The target was an acyl carrier protein from Actinomycetes, possibly one domain of a larger chain. Its binding site was a largely helical surface on which exposed hydrophobic side chains lay among acidic ones.

The target's sequence was: MLTHDAKGPIDMFEVLREILVGKLKIPPAEISPGATPDGVDLDSLAIVELSMVLEKELGVAVSEDEIKQAATLGDLAQLMARRSTKV

The starting design, a minibinder of 91 residues, was: PSPRERVAMALRNLARAFLSAGGESKQKIDTSPKNPYAVNLIDAARGLKPRTEAVRRGRDRLLAVLSNPRSTFDDFRRAFRELTRALKAEQ

Predicted complex (target, then binder):
Amino acid sequence: MLTHDAKGPIDMFEVLREILVGKLKIPPAEISPGATPDGVDLDSLAIVELSMVLEKELGVAVSEDEIKQAATLGDLAQLMARRSTKV
Amino acid sequence: PSPRERVAMALRNLARAFLSAGGESKQKIDTSPKNPYAVNLIDAARGLKPRTEAVRRGRDRLLAVLSNPRSTFDDFRRAFRELTRALKAEQ
């Protein structure tokens, strides 16, 4: 089934923001595409939780190491988008 | 690995085992000596050498959570976040 949004394709960074705020309780003001995982206090536990949320809720397989090694949250969102897109 | 890295590794292993088994935030974690993940985290936390009072308090709180059979995953998450922030400020 196709979904259509007036704003176009799913904004994966905004999806990531919602998870970080809602599930991990990171202050919204600290979240930007240029922010680093370390800079928003994405500790080892948060990384485990994020990896599991991404797979469970989005069907996107992003490992803990890939989250930890992401240069920015924007880069992480790009990785999420690549892993959620077929073809 | 450094004492901080040993704590982070042991914590990830405990969290991964709990959450993979379907554990929820309000559910108790197994803090008994039969749970090797809890034992490993306790050992790692005891090896941490605090340089500030904040790190000492954070370590002691994490150890208290790990010794309490009523501790939930929420208690665990809160204790670790406090310790992590204290360790980061020590740098």

All structures and outcomes were computed rather than measured, with the effect of each mutation inferred from the predicted interface.

On the target, Leu45, Val48 and Met52 formed the hydrophobic part of the site, next to Ser44. The acidic residues around them included Asp38, Glu49 and Glu64 in helices and Asp41 and Asp43 in a loop.

The starting binder met this surface with two helices. From helix 1, Leu11 rested on the target's Leu45, Arg12 on Ser44 and Val48, and Leu19 on Met52, while Arg16 formed a salt bridge with Glu64. From helix 4, Phe73, Arg77 and Phe80 gathered around the target's Leu45, and Arg77 also paired with Glu49. The binder's Phe80 and Thr84 lay against Asp43, and its Lys88 made a salt bridge with Asp41 and a hydrogen bond to the backbone of Asp38. Each variant was made from, and compared with, the best design so far, called the incumbent.

Leu11→Trp, in helix 1 of the binder, gave a large predicted loss. The leucine had sat against the target's Leu45, and with tryptophan no reliable arrangement of the complex emerged. A plausible inference was that the broad, rigid indole needed more room than this part of the interface offered. The starting design remained the incumbent.

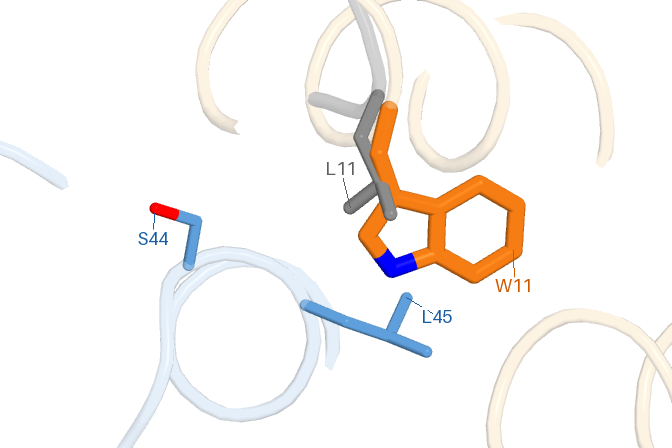
Leu11→Trp is laid onto the earlier design's pose beside the target's Ser44 and Leu45, with the old side chain gray, the new one orange and target residues blue. Each close-up shows one of several predicted models, with close polar atoms joined by dashes; the discussion ignores those that don't recur across predictions.

Leu19→Glu, further along helix 1, produced a predicted loss. Leucine had covered the target's Met52, whereas the glutamate variant could not be placed with confidence. A carboxylate is a poor partner for methionine's nonpolar side chain, and the nearby Glu49 of the target may also have repelled it. The mutation was dropped.

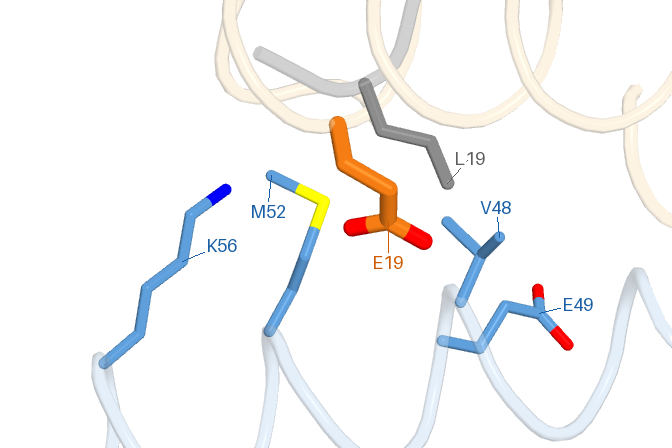
Leu19→Glu is shown with the target's Val48, Glu49, Met52 and Lys56.

With Arg81→Ile in helix 4, the result was a predicted loss. The arginine had only brushed the target's Leu24, Lys25 and Asp43, and the variant's binding geometry was too uncertain to yield contacts. Such light contacts explained little, although a long, positive side chain may have suited the acidic surface better than a short, branched hydrocarbon. Arginine was retained.

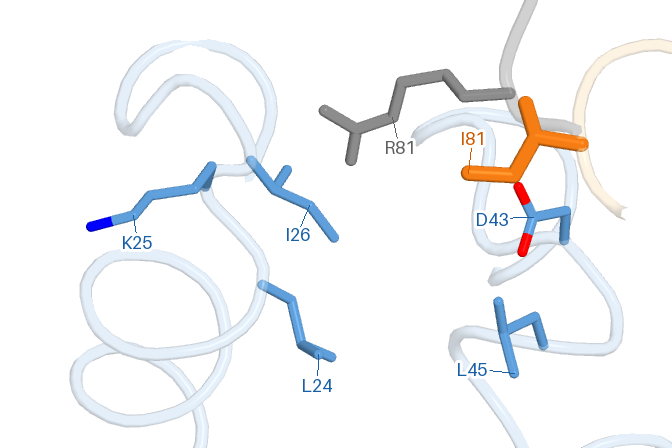
Arg81→Ile appears alongside target residues Leu24, Lys25, Ile26, Asp43 and Leu45.

Thr31→Phe, in a binder loop, left the prediction essentially unchanged. Neither residue kept in touch with the target, so the aromatic ring had no evident partner. Elsewhere, the binder's Phe76 came to rest on the target's Leu45, but the variant was no better for it and was not carried forward.

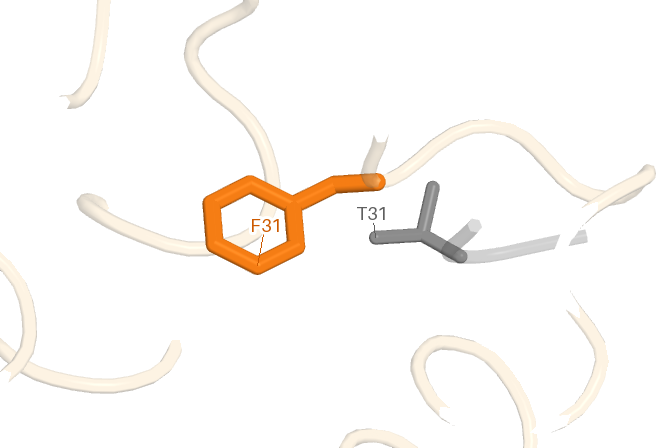
Thr31→Phe is shown with no target residue near enough to be drawn.

Leu11→Gly came out about level with the incumbent. Removing the side chain ended this position's contact with the target's Leu45. The binder's Phe73 also left Leu45, and its Phe80 left Asp43. The leucine therefore appeared dispensable, perhaps because relief from its bulk offset the lost packing. The starting design stayed in place.

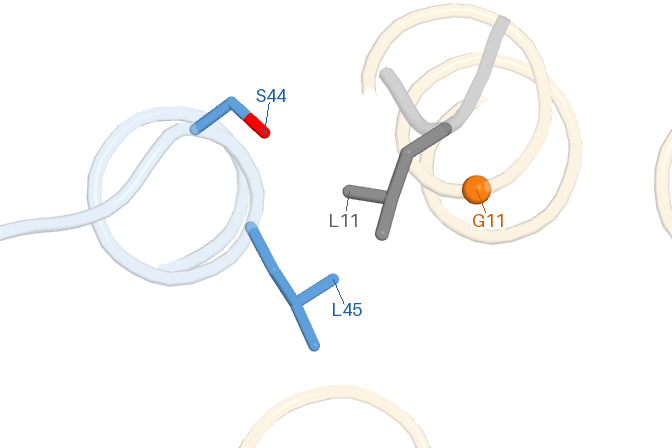
Leu11→Gly is seen next to Ser44 and Leu45 of the target.

Leu11→Ser brought a large predicted gain and became the incumbent. Serine only grazed the target's Leu45, where leucine had packed, but other binder residues closed in. Ala15 and Phe76 now met Leu45 and Arg16 met Val48, although Phe73 lost its hold on Leu45.

A smaller side chain may have let the helices settle more closely on the target, which would also fit the loss with tryptophan. Size could not be the whole explanation, since glycine had brought no gain in the same background. Serine constrains a helical backbone more than glycine does, but the contacts did not establish whether that mattered.

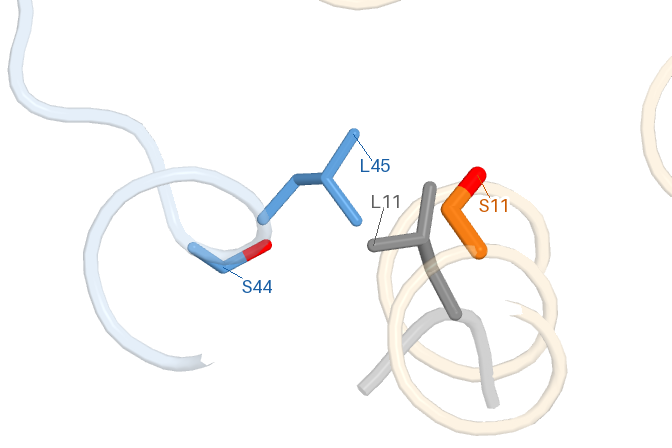
Leu11→Ser is drawn with the target's Ser44 and Leu45.

Arg12→Ala, added to the Ser11 design, yielded a large predicted gain. In helix 1, the arginine had lain across the target's Ser44 and Val48, which alanine touched only lightly. The binder's Ala8 acquired a backbone hydrogen bond to Ser44, its Arg16 reached Met52, and its Phe73 returned to Leu45.

Trimming the long side chain probably allowed a closer approach. It may also have relieved repulsion, because Arg12 had been near the target's Lys68 in the starting design. A residue could evidently make contacts and still cost more than it contributed. The new incumbent carried both Ser11 and Ala12.

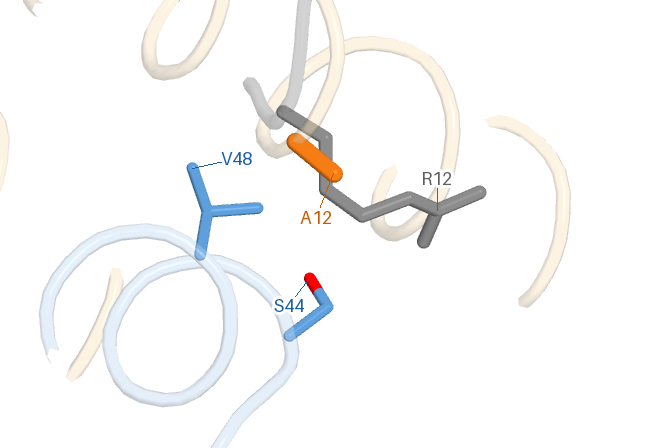
Arg12→Ala is shown against target residues Ser44 and Val48.

Arg81→Glu led to a large predicted loss and was discarded. In the incumbent, this helix 4 arginine lay at the fringe of the target's Ile26, Val40, Asp41 and Asp43. Glutamate put a negative charge close to Asp43, making repulsion the likely cause. The disturbance reached both binder helices, as Thr84 parted from the target's Asp43 and Arg16 from Val48 and Met52. Together with the isoleucine result, this suggested a preference for positive charge at position 81.

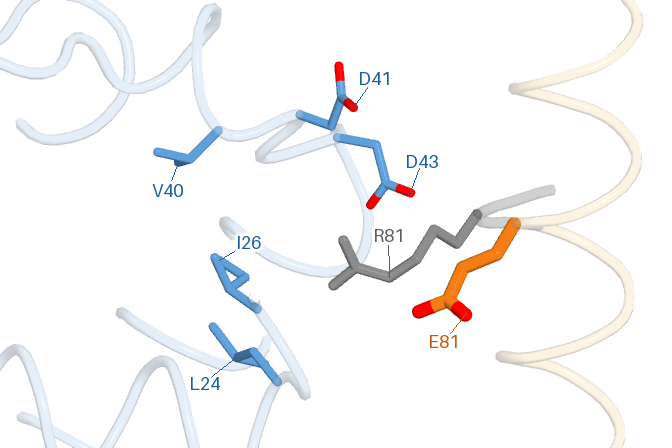
Arg81→Glu appears with the target's Leu24, Ile26, Val40, Asp41 and Asp43.

For Ala15→Arg in helix 1, the outcome was a large predicted loss. The alanine's methyl group had fitted against the target's Leu45 and Val48, and the arginine variant had no dependable binding mode. A long, charged side chain was presumably hard to accommodate on that hydrophobic patch, both for lack of space and because burying a charge is costly. Alanine was kept.

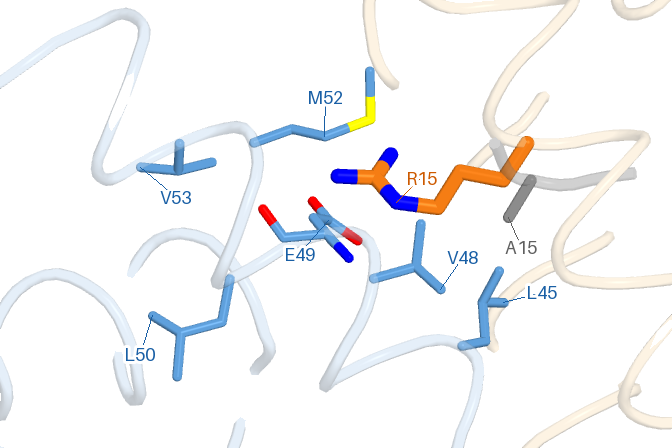
Ala15→Arg is shown near target residues Leu45, Val48, Glu49, Leu50, Met52 and Val53.

Glu24→Gln made no appreciable difference to the prediction. This binder loop position had no lasting contact with the target, whether charged or neutral. A backbone hydrogen bond appeared between the binder's Leu19 and the target's Lys56 without improving the design overall, and the incumbent stood.

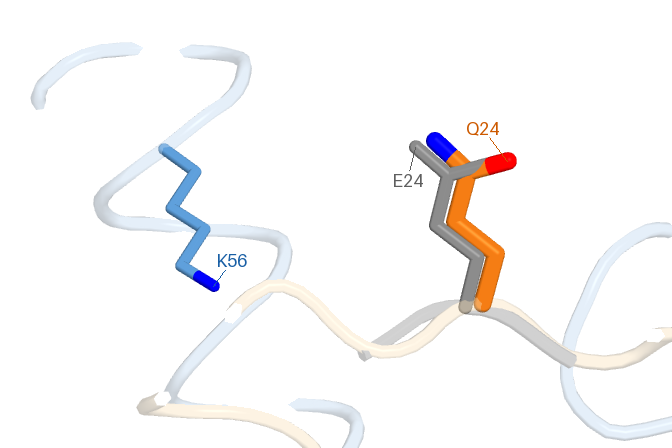
Glu24→Gln is drawn with Lys56 of the target.

Leu19→Gly registered a predicted loss and was set aside. The leucine had packed against the target's Glu49 and Met52, while glycine offered only a backbone hydrogen bond to Lys56. Other helix 1 contacts disappeared too: Ala8 lost its hydrogen bond to the target's Ser44, Ala15 left Leu45, and Arg16 left Met52. Since glutamate had also done worse here, the position seemed to need a substantial nonpolar side chain, possibly to hold this end of the helix on the target.

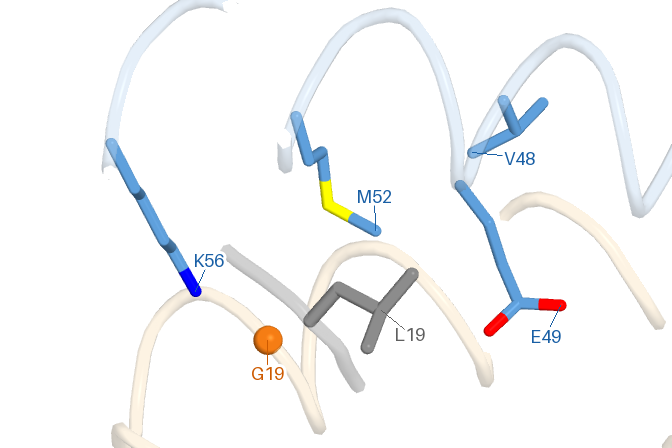
Leu19→Gly is seen beside the target's Val48, Glu49, Met52 and Lys56.

Ser11→Gly delivered a predicted gain, giving an incumbent with Gly11 and Ala12. By this stage the serine had no persistent target contact, and neither did glycine. The added interaction was on the binder's helix 4, where Arg81 formed a hydrogen bond to the backbone of the target's Val40.

Local contacts did not explain the gain, though a subtle shift of the whole binder was possible. With Arg12 present, glycine had merely matched leucine while serine did far better. Beside Ala12, glycine surpassed serine. The preferred small residue thus appeared to depend on its neighbour.

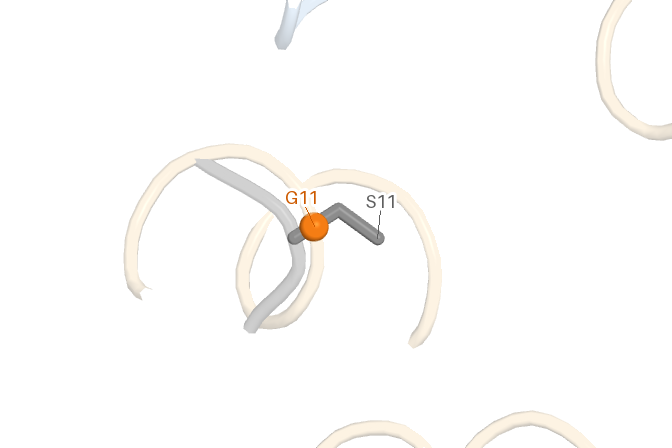
Ser11→Gly is shown without target residues, none being close enough to draw.

Lys26→Asp, in a binder loop, was neutral in the prediction. Neither side chain engaged the target consistently, which probably explained why even a charge reversal was tolerated here. The incumbent kept its lysine.

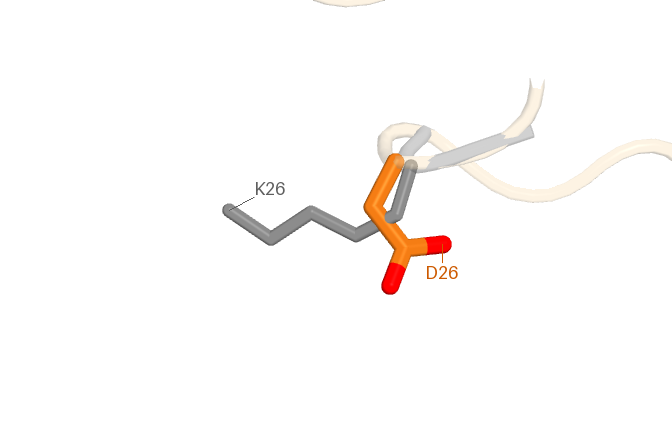
Lys26→Asp appears with no target residue within drawing range.

After Thr84→Ser in helix 4, the prediction was about the same. Serine rested on the target's Asp43 as threonine had, suggesting that the extra methyl group contributed little. The binder's Arg77 lost a hydrogen bond to the backbone of the target's Lys23 at no evident overall cost. The mutation was not adopted.

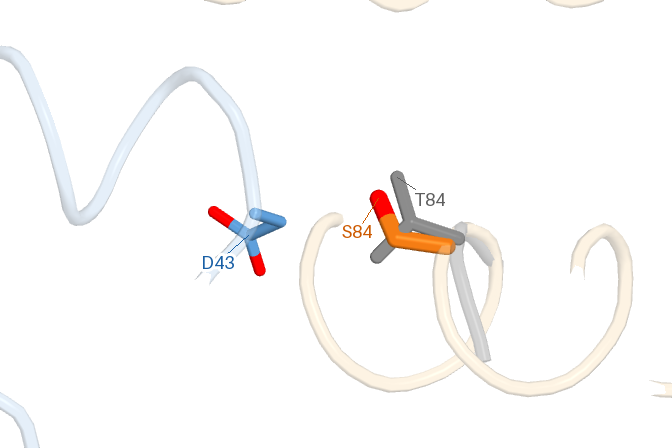
Thr84→Ser is drawn next to the target's Asp43.

Lys49→Arg, in a loop of the binder, gave neither a predicted gain nor a loss. The exchange preserved the positive charge, and neither residue formed a stable contact with the target. The incumbent was unchanged.

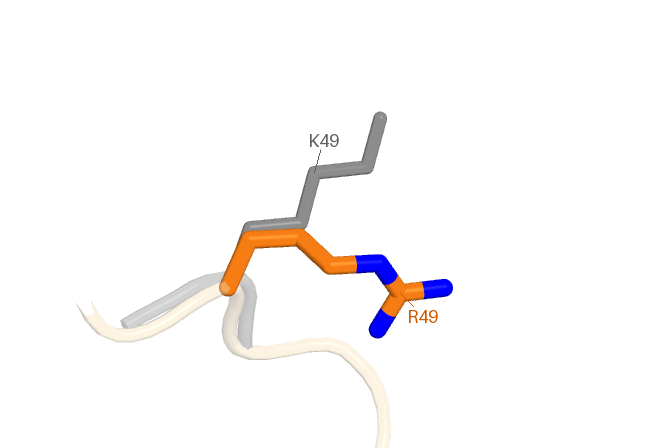
The binder's Lys49→Arg is shown with no target residue close enough to include.

Arg16→Lys in helix 1 roughly tied with the incumbent. Lysine preserved the salt bridge to the target's Glu64 and the packing against Val48, but gave up arginine's contact with Met52. What seemed to matter was shared by both residues: a positive tip on a flexible hydrocarbon stem. Arginine stayed in the design.

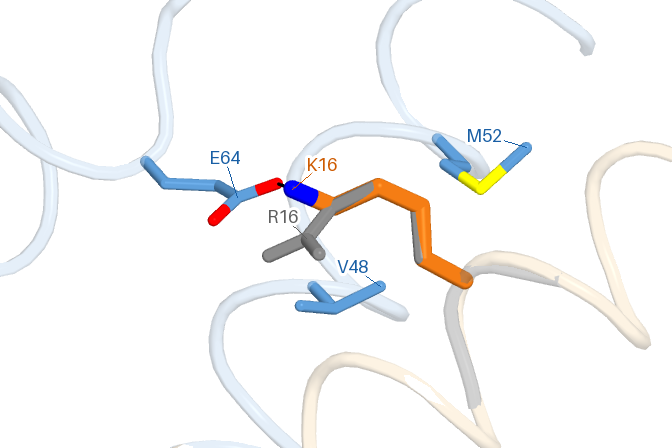
Arg16→Lys appears with target residues Val48, Met52 and Glu64.

Arg85→Tyr, in helix 4, resulted in a predicted loss. Arginine had both leaned on the target's Asp41 and formed a salt bridge with it, whereas tyrosine kept only the packing. The binder's Arg81 traded its hydrogen bond to the Val40 backbone for one to that of Leu24, its Arg77 came away from Leu24, and its Arg16 from Met52. The acidic loop apparently called for a countercharge, which a neutral ring could not supply. The variant was not kept.

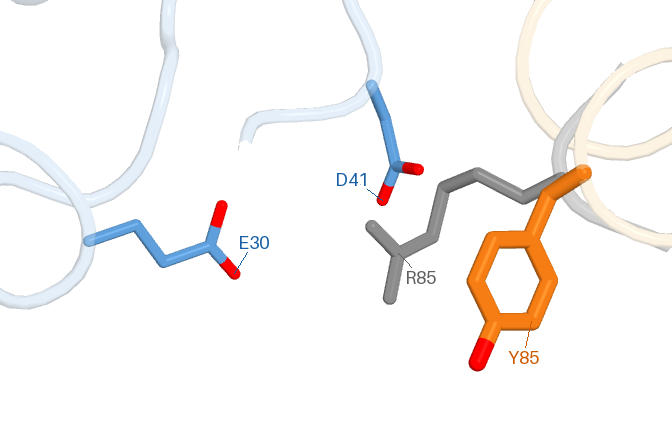
Arg85→Tyr is shown with Glu30 and Asp41 of the target.

Arg81→Tyr ended in a predicted loss, leaving the incumbent in place. The arginine by now donated hydrogen bonds to the backbone of the target's Val40 and Asp41, while tyrosine merely skimmed Asp41 and Asp43. The binder's Phe73 picked up a contact with Glu49, but its Arg77 lost those with Lys23 and Leu24, and its Arg16 that with Met52. Isoleucine, glutamate and tyrosine had all fallen short of arginine, probably because none combined its reach, positive charge and several hydrogen bond donors.

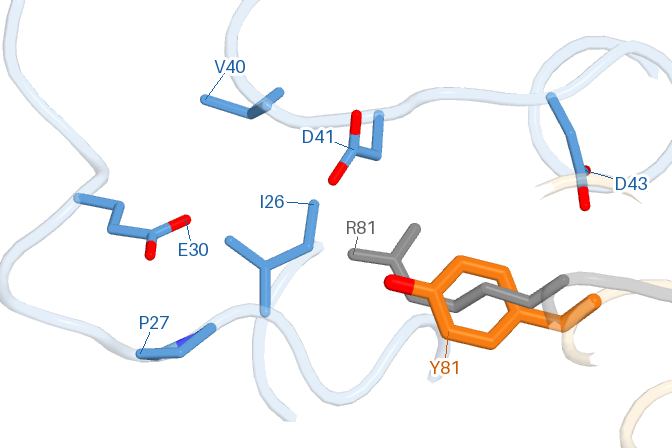
Arg81→Tyr is seen among the target's Ile26, Pro27, Glu30, Val40, Asp41 and Asp43.

Ala15→Ile caused a large predicted loss and was rejected. Alanine had contacted the target's Leu45, and isoleucine reached both Leu45 and Val48. Its neighbours in helix 1 lost ground, however, with Ala12 separating from the target's Ser44 and Arg16 from Met52. The branched side chain may have wedged the helix away. Since charged arginine and nonpolar isoleucine both fared far worse than alanine, size was the likeliest shared problem.

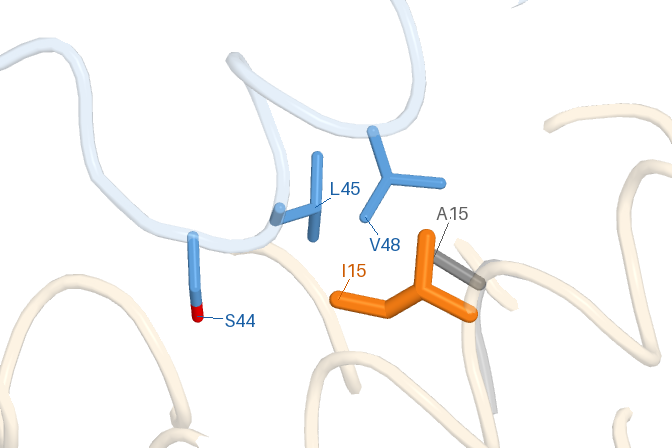
Ala15→Ile is drawn beside the target's Ser44, Leu45 and Val48.

The best design overall was Leu11→Gly + Arg12→Ala, with position 11 having passed through serine. It showed a large predicted gain over the start, and its interface was modelled with confidence.

Its sequence was: PSPRERVAMAGANLARAFLSAGGESKQKIDTSPKNPYAVNLIDAARGLKPRTEAVRRGRDRLLAVLSNPRSTFDDFRRAFRELTRALKAEQ

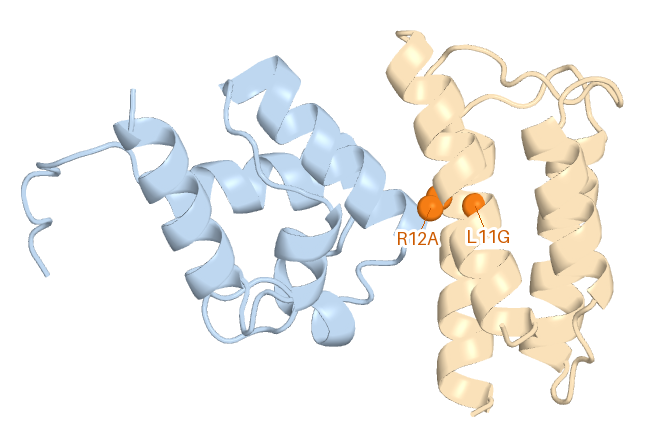
The whole final complex is shown with the target pale blue, the binder pale orange and the side chains that differ from the start as orange spheres.

Taken together, the predictions favored a binder whose helix 1 could lie close to the target's Ser44, Leu45 and Val48. That meant small residues at binder positions 11, 12 and 15, with glycine, alanine and alanine the best combination tried, accompanied by a backbone hydrogen bond from Ala8 to the target's Ser44. Longer side chains belonged further along: arginine or lysine at 16 to pair with the target's Glu64, and a hydrophobic leucine at 19 to cover Met52.

On helix 4, the modelled interface used Phe73, Phe76, Arg77 and Phe80 to surround the target's Leu45, with Arg77 also bridging to Glu49 and Lys88 to Asp38 and Asp41, although none of these binder positions was varied. The predictions favored arginine at 81 for the backbone of the target's Val40 and Asp41, and at 85 for the charge of Asp41, while either threonine or serine served at 84. The binder loop mutations tried made little difference. The changes to avoid were added bulk at 11 or 15, arginine at 12, a charged or absent side chain in place of Leu19, and neutral or acidic replacements for the arginines facing the target's acidic loop.